A minibinder against an archaeal YhbY family RNA-binding protein

The starting design is a 67-residue minibinder that lays its first and third helices against an archaeal YhbY family RNA-binding protein. All structures and effects on binding described here are computed, reflecting a predictive model's judgement of the interface rather than any measurement.

Target sequence: MLPVLRSRAMLLEPAVRIGKNGLTPAVIREIDALLDKRKLVKIKLLKSSMETAEKQQLITAAAKETGALLVQSAGMTFALYREAPGPRPK

Starting design: QSLAEELYRVLLRKFDKLREKTDRASEAESKVDKATDLYRKNGGKSSETLLEEINSAHDYIEELLDQ

Here is the predicted structure of the unmutated complex.
Amino acid sequence: MLPVLRSRAMLLEPAVRIGKNGLTPAVIREIDALLDKRKLVKIKLLKSSMETAEKQQLITAAAKETGALLVQSAGMTFALYREAPGPRPK
Amino acid sequence: QSLAEELYRVLLRKFDKLREKTDRASEAESKVDKATDLYRKNGGKSSETLLEEINSAHDYIEELLDQ
């Protein structure tokens, strides 16, 4: 499953771009809405000089705030996956 | 077309972009060659091993392109 999700993410065009203002509530809401619609969403970070630790912190926060699984991260892009709540939890 | 075929074509496109942008493309060559060999061996059909190898090569190229 994960290899297929990572492969699907490789084929996607970024649906969300995160600029200098970072992971704002508006950006989180946009990602959340797209995950509801598409389940798999690719995000592009537009800050060309972002340090590795800053990048990783942003990606971790995006996954946490949307309740999504990080399935791919390469260069300045990452992909989140969120299935509708299954038989667990309610 | 199969998922592996689509991914392999994207991989080759990104490798070509890497060669245009930097002298460091040779660093990714062995990973691309391994993915190519597996792709040919599988006859272009998807397998978990092939997808993992293509994904790995792609990730490496993306990291180099970001530098």

Binder Leu3, Glu6, Leu7 and Val10, on helix 1, cover Ser7, Met10 and Leu11 of the target's N-terminal helix. Binder helix 3 runs from target Pro3 to the strand and loop at Ala74, Gly75 and Met76, with a salt bridge to target Arg6 along the way. Each design is made from the template, the best sequence so far, and compared with it.

1. Predicted affinity for Asp59Phe/Asp66Asn is compromised. In the template, Asp59 forms the salt bridge with target Arg6, and Asp66 rests on target Gly75 and Met76. Both charges disappear together and the variant cannot be placed reliably, so the cause stays open.

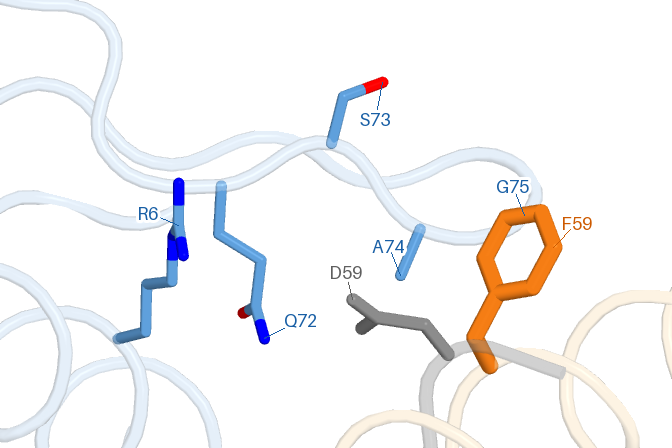
Asp59Phe beside target Arg6, Gln72 and Ala74, with the old side chain gray, the new one orange and target residues blue. Each close-up shows one of several predicted models, with close polar atoms joined by dashes; a bond that most other predictions lack is treated as absent in the text.

2. All told, the Glu62Gln/Glu63Phe variant is predicted to bind more weakly. Template Glu62 touches target Ala74, and Glu63 hydrogen-bonds to the target's Gly75 backbone. A phenyl ring cannot supply such a bond, though no dependable pose confirms this explanation.

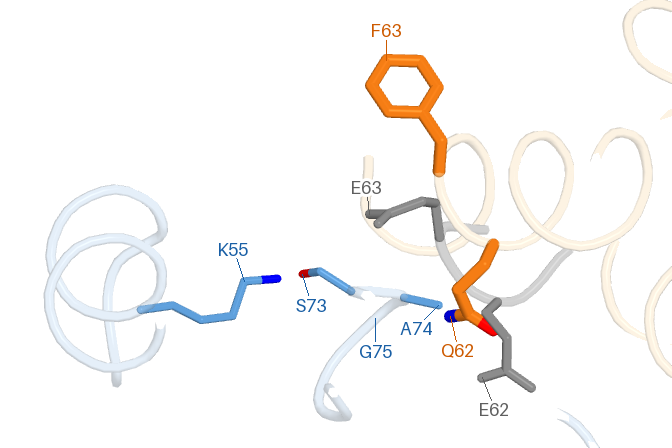
Glu62Gln/Glu63Phe near target Lys55, Ala74 and Gly75.

3. Per the model, Asn55Trp/Asp59Leu probably impairs recognition. Template Asn55 hydrogen-bonds to target Ser7 and the Pro3 backbone. The new arrangement is uncertain, but two hydrophobic side chains plausibly forfeit these bonds and the neighbouring salt bridge.

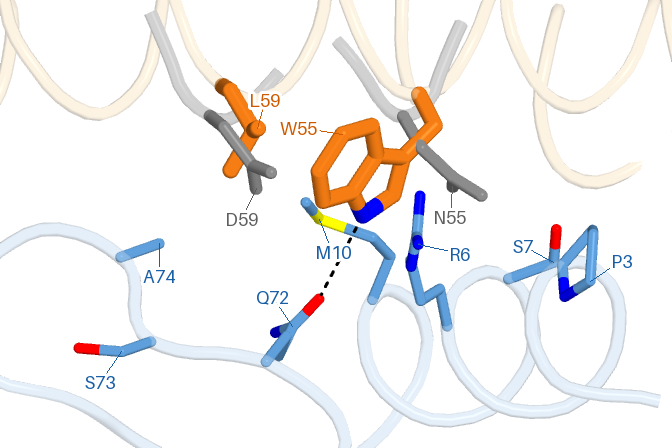
Asn55Trp/Asp59Leu with target Pro3, Arg6, Ser7 and Ala74.

4. The sequence containing Leu3Ile/Glu62Arg is expected to bind more loosely. It changes the branching of a side chain against target Ser7 and reverses a charge beside target Ala74. Without a trustworthy pose, the contacts cannot say which matters.

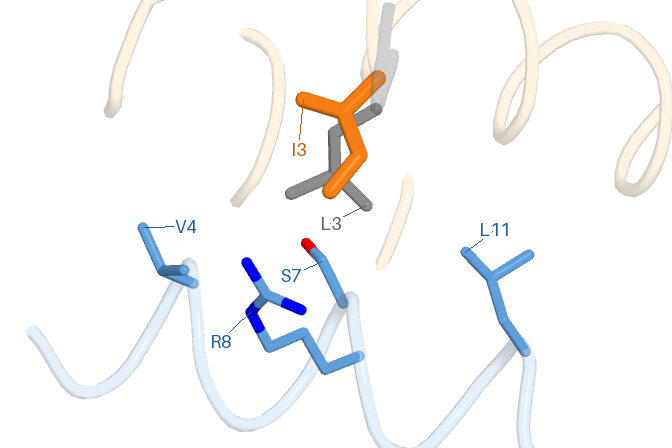
Leu3Ile among target Val4, Ser7, Arg8 and Leu11.

5. Computed affinity for His58Phe/Glu63Asp is reduced. Template His58 lies on target Met10, while Glu63 reaches the target's Gly75 backbone. One position loses polarity and the other length, but their new contacts are unresolved.

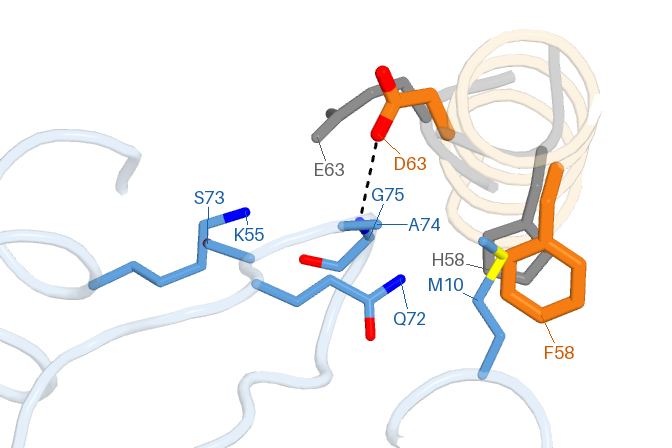
His58Phe/Glu63Asp near target Met10, Ala74 and Gly75.

6. Overall, the Glu52His/Asp59Ile variant is predicted to bind about as well as the template. His52 loses contact with target Pro3, and Ile59 leans on target Gln72 in place of Arg6 and Ala74. Binder Val10 shifts from target Met10 to Leu11. The salt bridge appears dispensable, but the starting design remains the template.

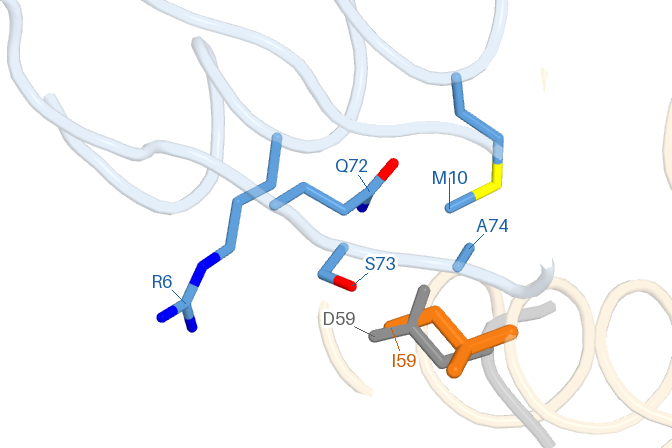
Asp59Ile with target Arg6, Gln72 and Ala74.

7. Per the model, Leu7Ala probably enhances recognition greatly. Leucine presses on target Ser7, Met10 and Leu11, which alanine only grazes. Meanwhile binder Leu3 gains contact with target Val4, binder Val10 with target Leu11, and binder Leu51 with target Pro3. Removing bulk seemingly lets the surrounding helices settle against the target. This design becomes the template.

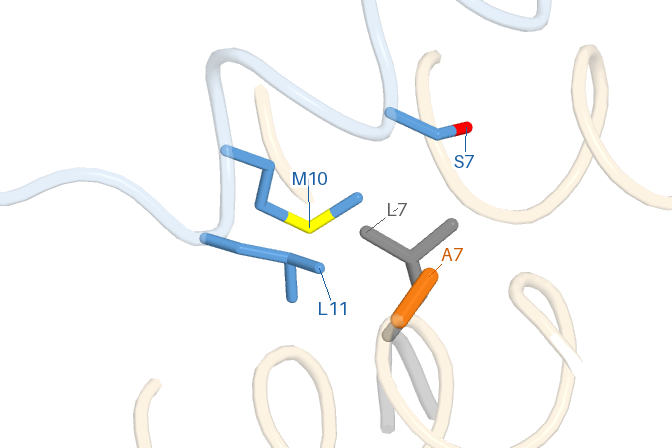
Leu7Ala facing target Ser7, Met10 and Leu11.

8. The sequence containing Glu63Asp is predicted to bind more tightly, and the replacement is kept. Aspartate retains the hydrogen bond to the target's Gly75 backbone, perhaps with less flexibility to surrender. This casts suspicion on Phe58 in design 5, although the template there differs.

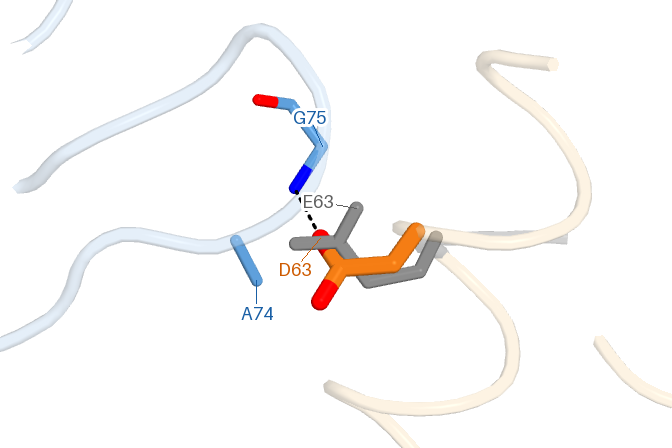
Glu63Asp beside target Ala74 and Gly75.

9. Modelled affinity for Glu6Arg/Asp59Phe is compromised. Binder residue 6 stays against target Leu11. In this template Asp59 hydrogen-bonds to target Gln72, whereas phenylalanine merely rests on target Gln72 and Ala74. The lost bond may contribute, despite a new contact between binder Asn55 and target Met10, but neither replacement is isolated.

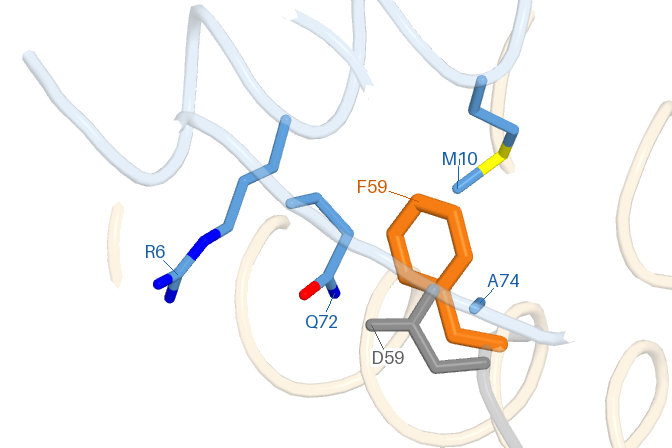
Asp59Phe among target Arg6, Met10, Gln72 and Ala74.

10. All told, the Leu3Lys variant is expected to bind far more weakly. Template Leu3 nestles against target Val4, Ser7 and Arg8, and the variant finds no convincing position. Lysine probably spoils hydrophobic packing while bringing a positive charge near target Arg8.

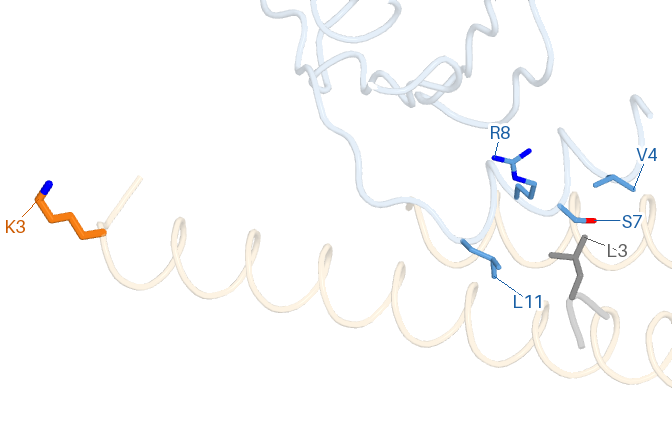
Leu3Lys laid onto the template's pose, near target Val4, Ser7, Arg8 and Leu11.

11. Per the model, Glu6Arg/Glu53Leu probably leaves recognition about the same. Arginine touches target Leu11 as glutamate does, presumably through its aliphatic stem, and binder residue 53 has no consistent target contact in either form. Neither is adopted. Phe59 now looks the likelier liability in design 9, unless Leu53 masks a cost here.

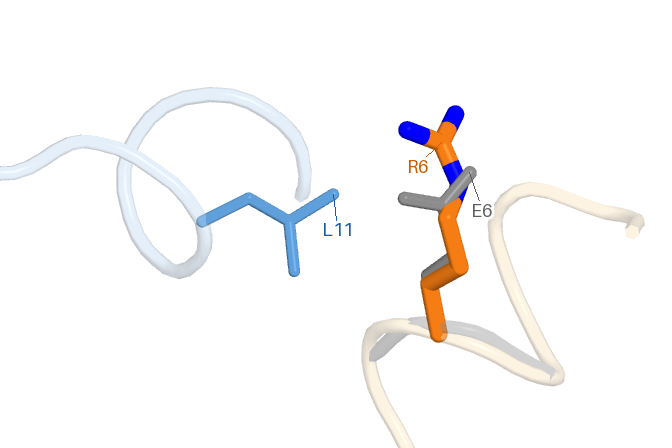
Glu6Arg next to target Leu11.

12. The sequence containing Ala7Val/Asp59Trp is predicted to bind more loosely. Valine restores packing against target Ser7, Met10 and Leu11, while binder Val10 loses target Leu11 and binder Leu51 loses target Pro3. This partly reverses design 7, again suggesting that bulk acts as a wedge. Trp59, which touches target Gln72 and Ala74 without the former hydrogen bond, may share responsibility.

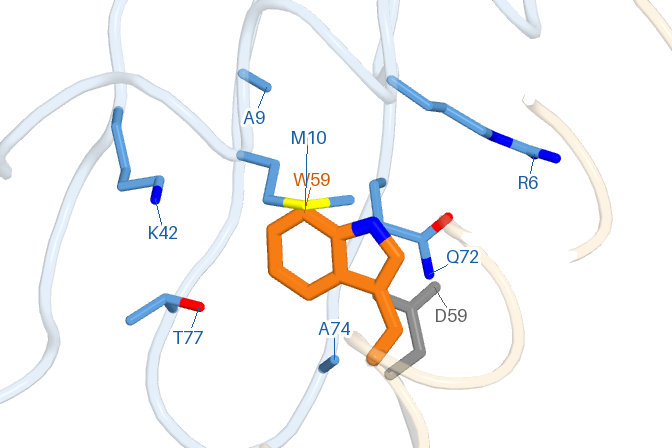
Asp59Trp with target Arg6, Met10, Gln72 and Ala74.

13. Predicted affinity for Asp59Gly is essentially unaltered, and the template stands. Glycine gives up the hydrogen bond to target Gln72 and scarcely reaches target Ala74. Aspartate apparently adds little, so losing its bond is unlikely by itself to explain designs 9 and 12.

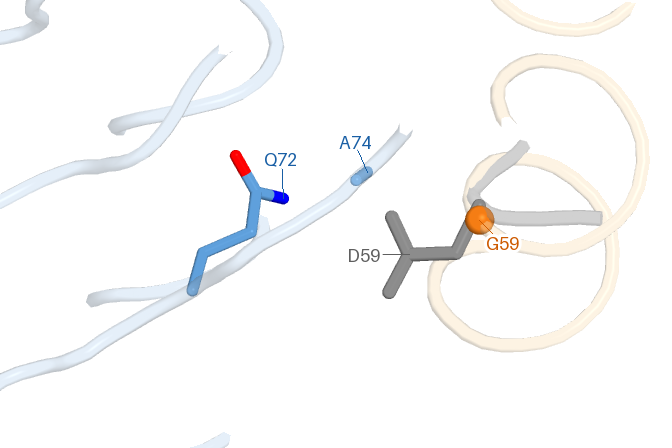
Asp59Gly opposite target Gln72 and Ala74.

14. Taken together, Asn55Asp/Leu65Asp gives far weaker predicted binding and no reliable pose. Aspartate lacks the amide donor with which Asn55 can bond to the target's Pro3 backbone. Binder Leu65 makes no lasting target contact, but a charge there might destabilise the binder's fold. Either could be responsible.

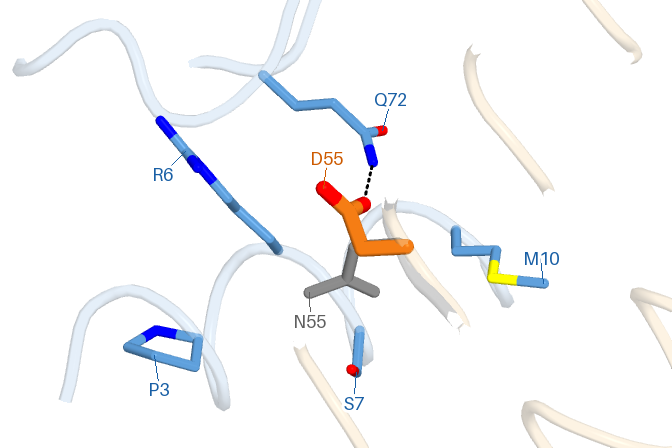
Asn55Asp near target Pro3, Arg6 and Ser7.

15. Per the model, Glu53Leu/Asp66Asn probably enhances recognition, and both replacements enter the template. Leu53 remains without a steady target partner. Asn66 still touches target Gly75, but loses the contact with target Met76 and a backbone hydrogen bond to target Lys47. These contacts do not explain the gain.

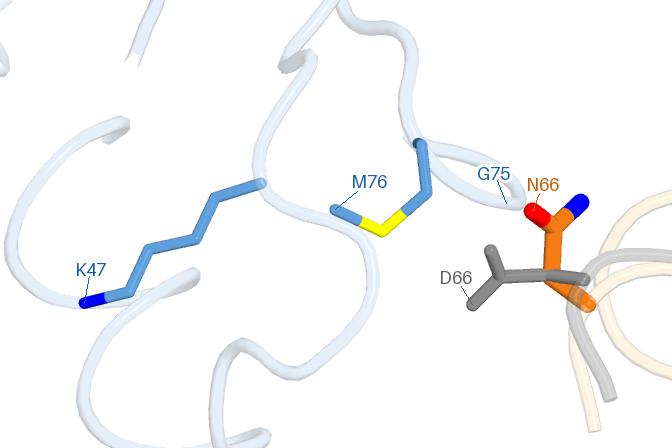
Asp66Asn with target Lys47, Gly75 and Met76.

16. The sequence containing Asp59Leu/Glu62Gly is expected to bind far more loosely. Template Asp59 now pairs with target Arg6 and hydrogen-bonds to target Gln72, and both replaced residues touch target Ala74. The variant's placement is uncertain. Glycine may loosen helix 3, compounding the loss of these contacts.

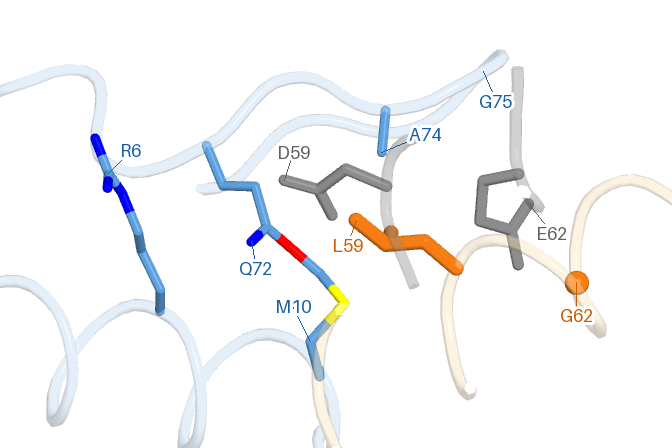
Asp59Leu/Glu62Gly near target Arg6, Gln72 and Ala74.

17. Computed affinity for Asn55Ser/Asp59Tyr is improved, and both replacements are kept. Ser55 still touches target Arg6 but gives up asparagine's hydrogen bonds. Tyr59 trades aspartate's polar contacts for hydrogen bonds to the target backbone at Arg6 and Met10, and packs against those residues, Gln72 and Ala74. Its hydroxyl may supply what phenylalanine lacks, with serine perhaps making room, though neither replacement is tested alone. Elsewhere, binder Leu51 gains a backbone hydrogen bond to target Ser7, and binder Asp63 and Asn66 reach target Ala74 and Met76, respectively. Binder Glu48 leaves target Pro3, and binder Glu62 leaves target Ala74.

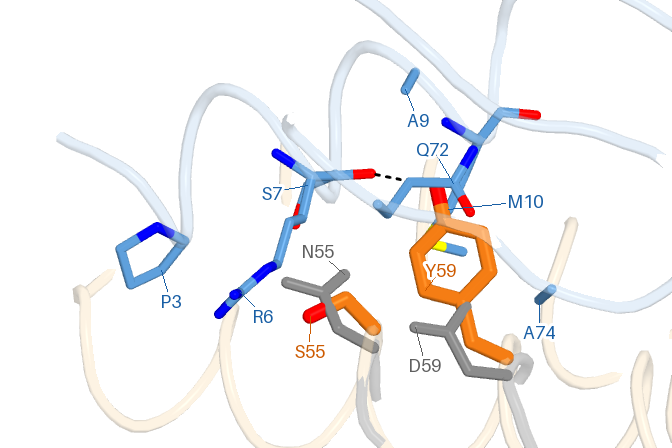
Asn55Ser/Asp59Tyr among target Arg6, Ser7, Met10, Gln72 and Ala74.

The best design is design 17, which carries Leu7Ala/Glu53Leu/Asn55Ser/Asp59Tyr/Glu63Asp/Asp66Asn. Its interface is modelled confidently, and its predicted binding far exceeds that of the starting design.

Final sequence: QSLAEEAYRVLLRKFDKLREKTDRASEAESKVDKATDLYRKNGGKSSETLLELISSAHYYIEDLLNQ

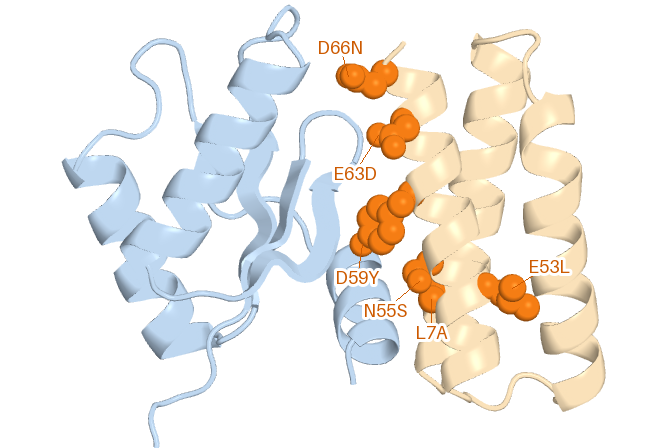
The final complex, with the target pale blue, the binder pale orange and side chains that differ from the start as orange spheres.

Against this target, the predictions favor a close, largely hydrophobic fit over its N-terminal helix. The clearest preferences are for small alanine at binder position 7 and for leucine over lysine at position 3. Binder Val10, Ile54 and His58 surround target Met10, while binder Leu51 covers target Pro3 and Val4. Nearby, binder Glu48 bonds to the target's Met1 backbone and binder Glu52 pairs with target Arg6.

Further along helix 3, the predictions favor side chains that hydrogen-bond to the target backbone: Tyr59, accompanied by small Ser55, and the short acid Asp63. Leu53 and Asn66 are supported only as a pair. The predictions argue against bulk at position 7 and positive charge at position 3. More tentatively, because these come only in combination, they disfavor phenylalanine, leucine or tryptophan at 59, tryptophan or aspartate at 55, phenylalanine at 58, aspartate at 65 and replacement of Glu62.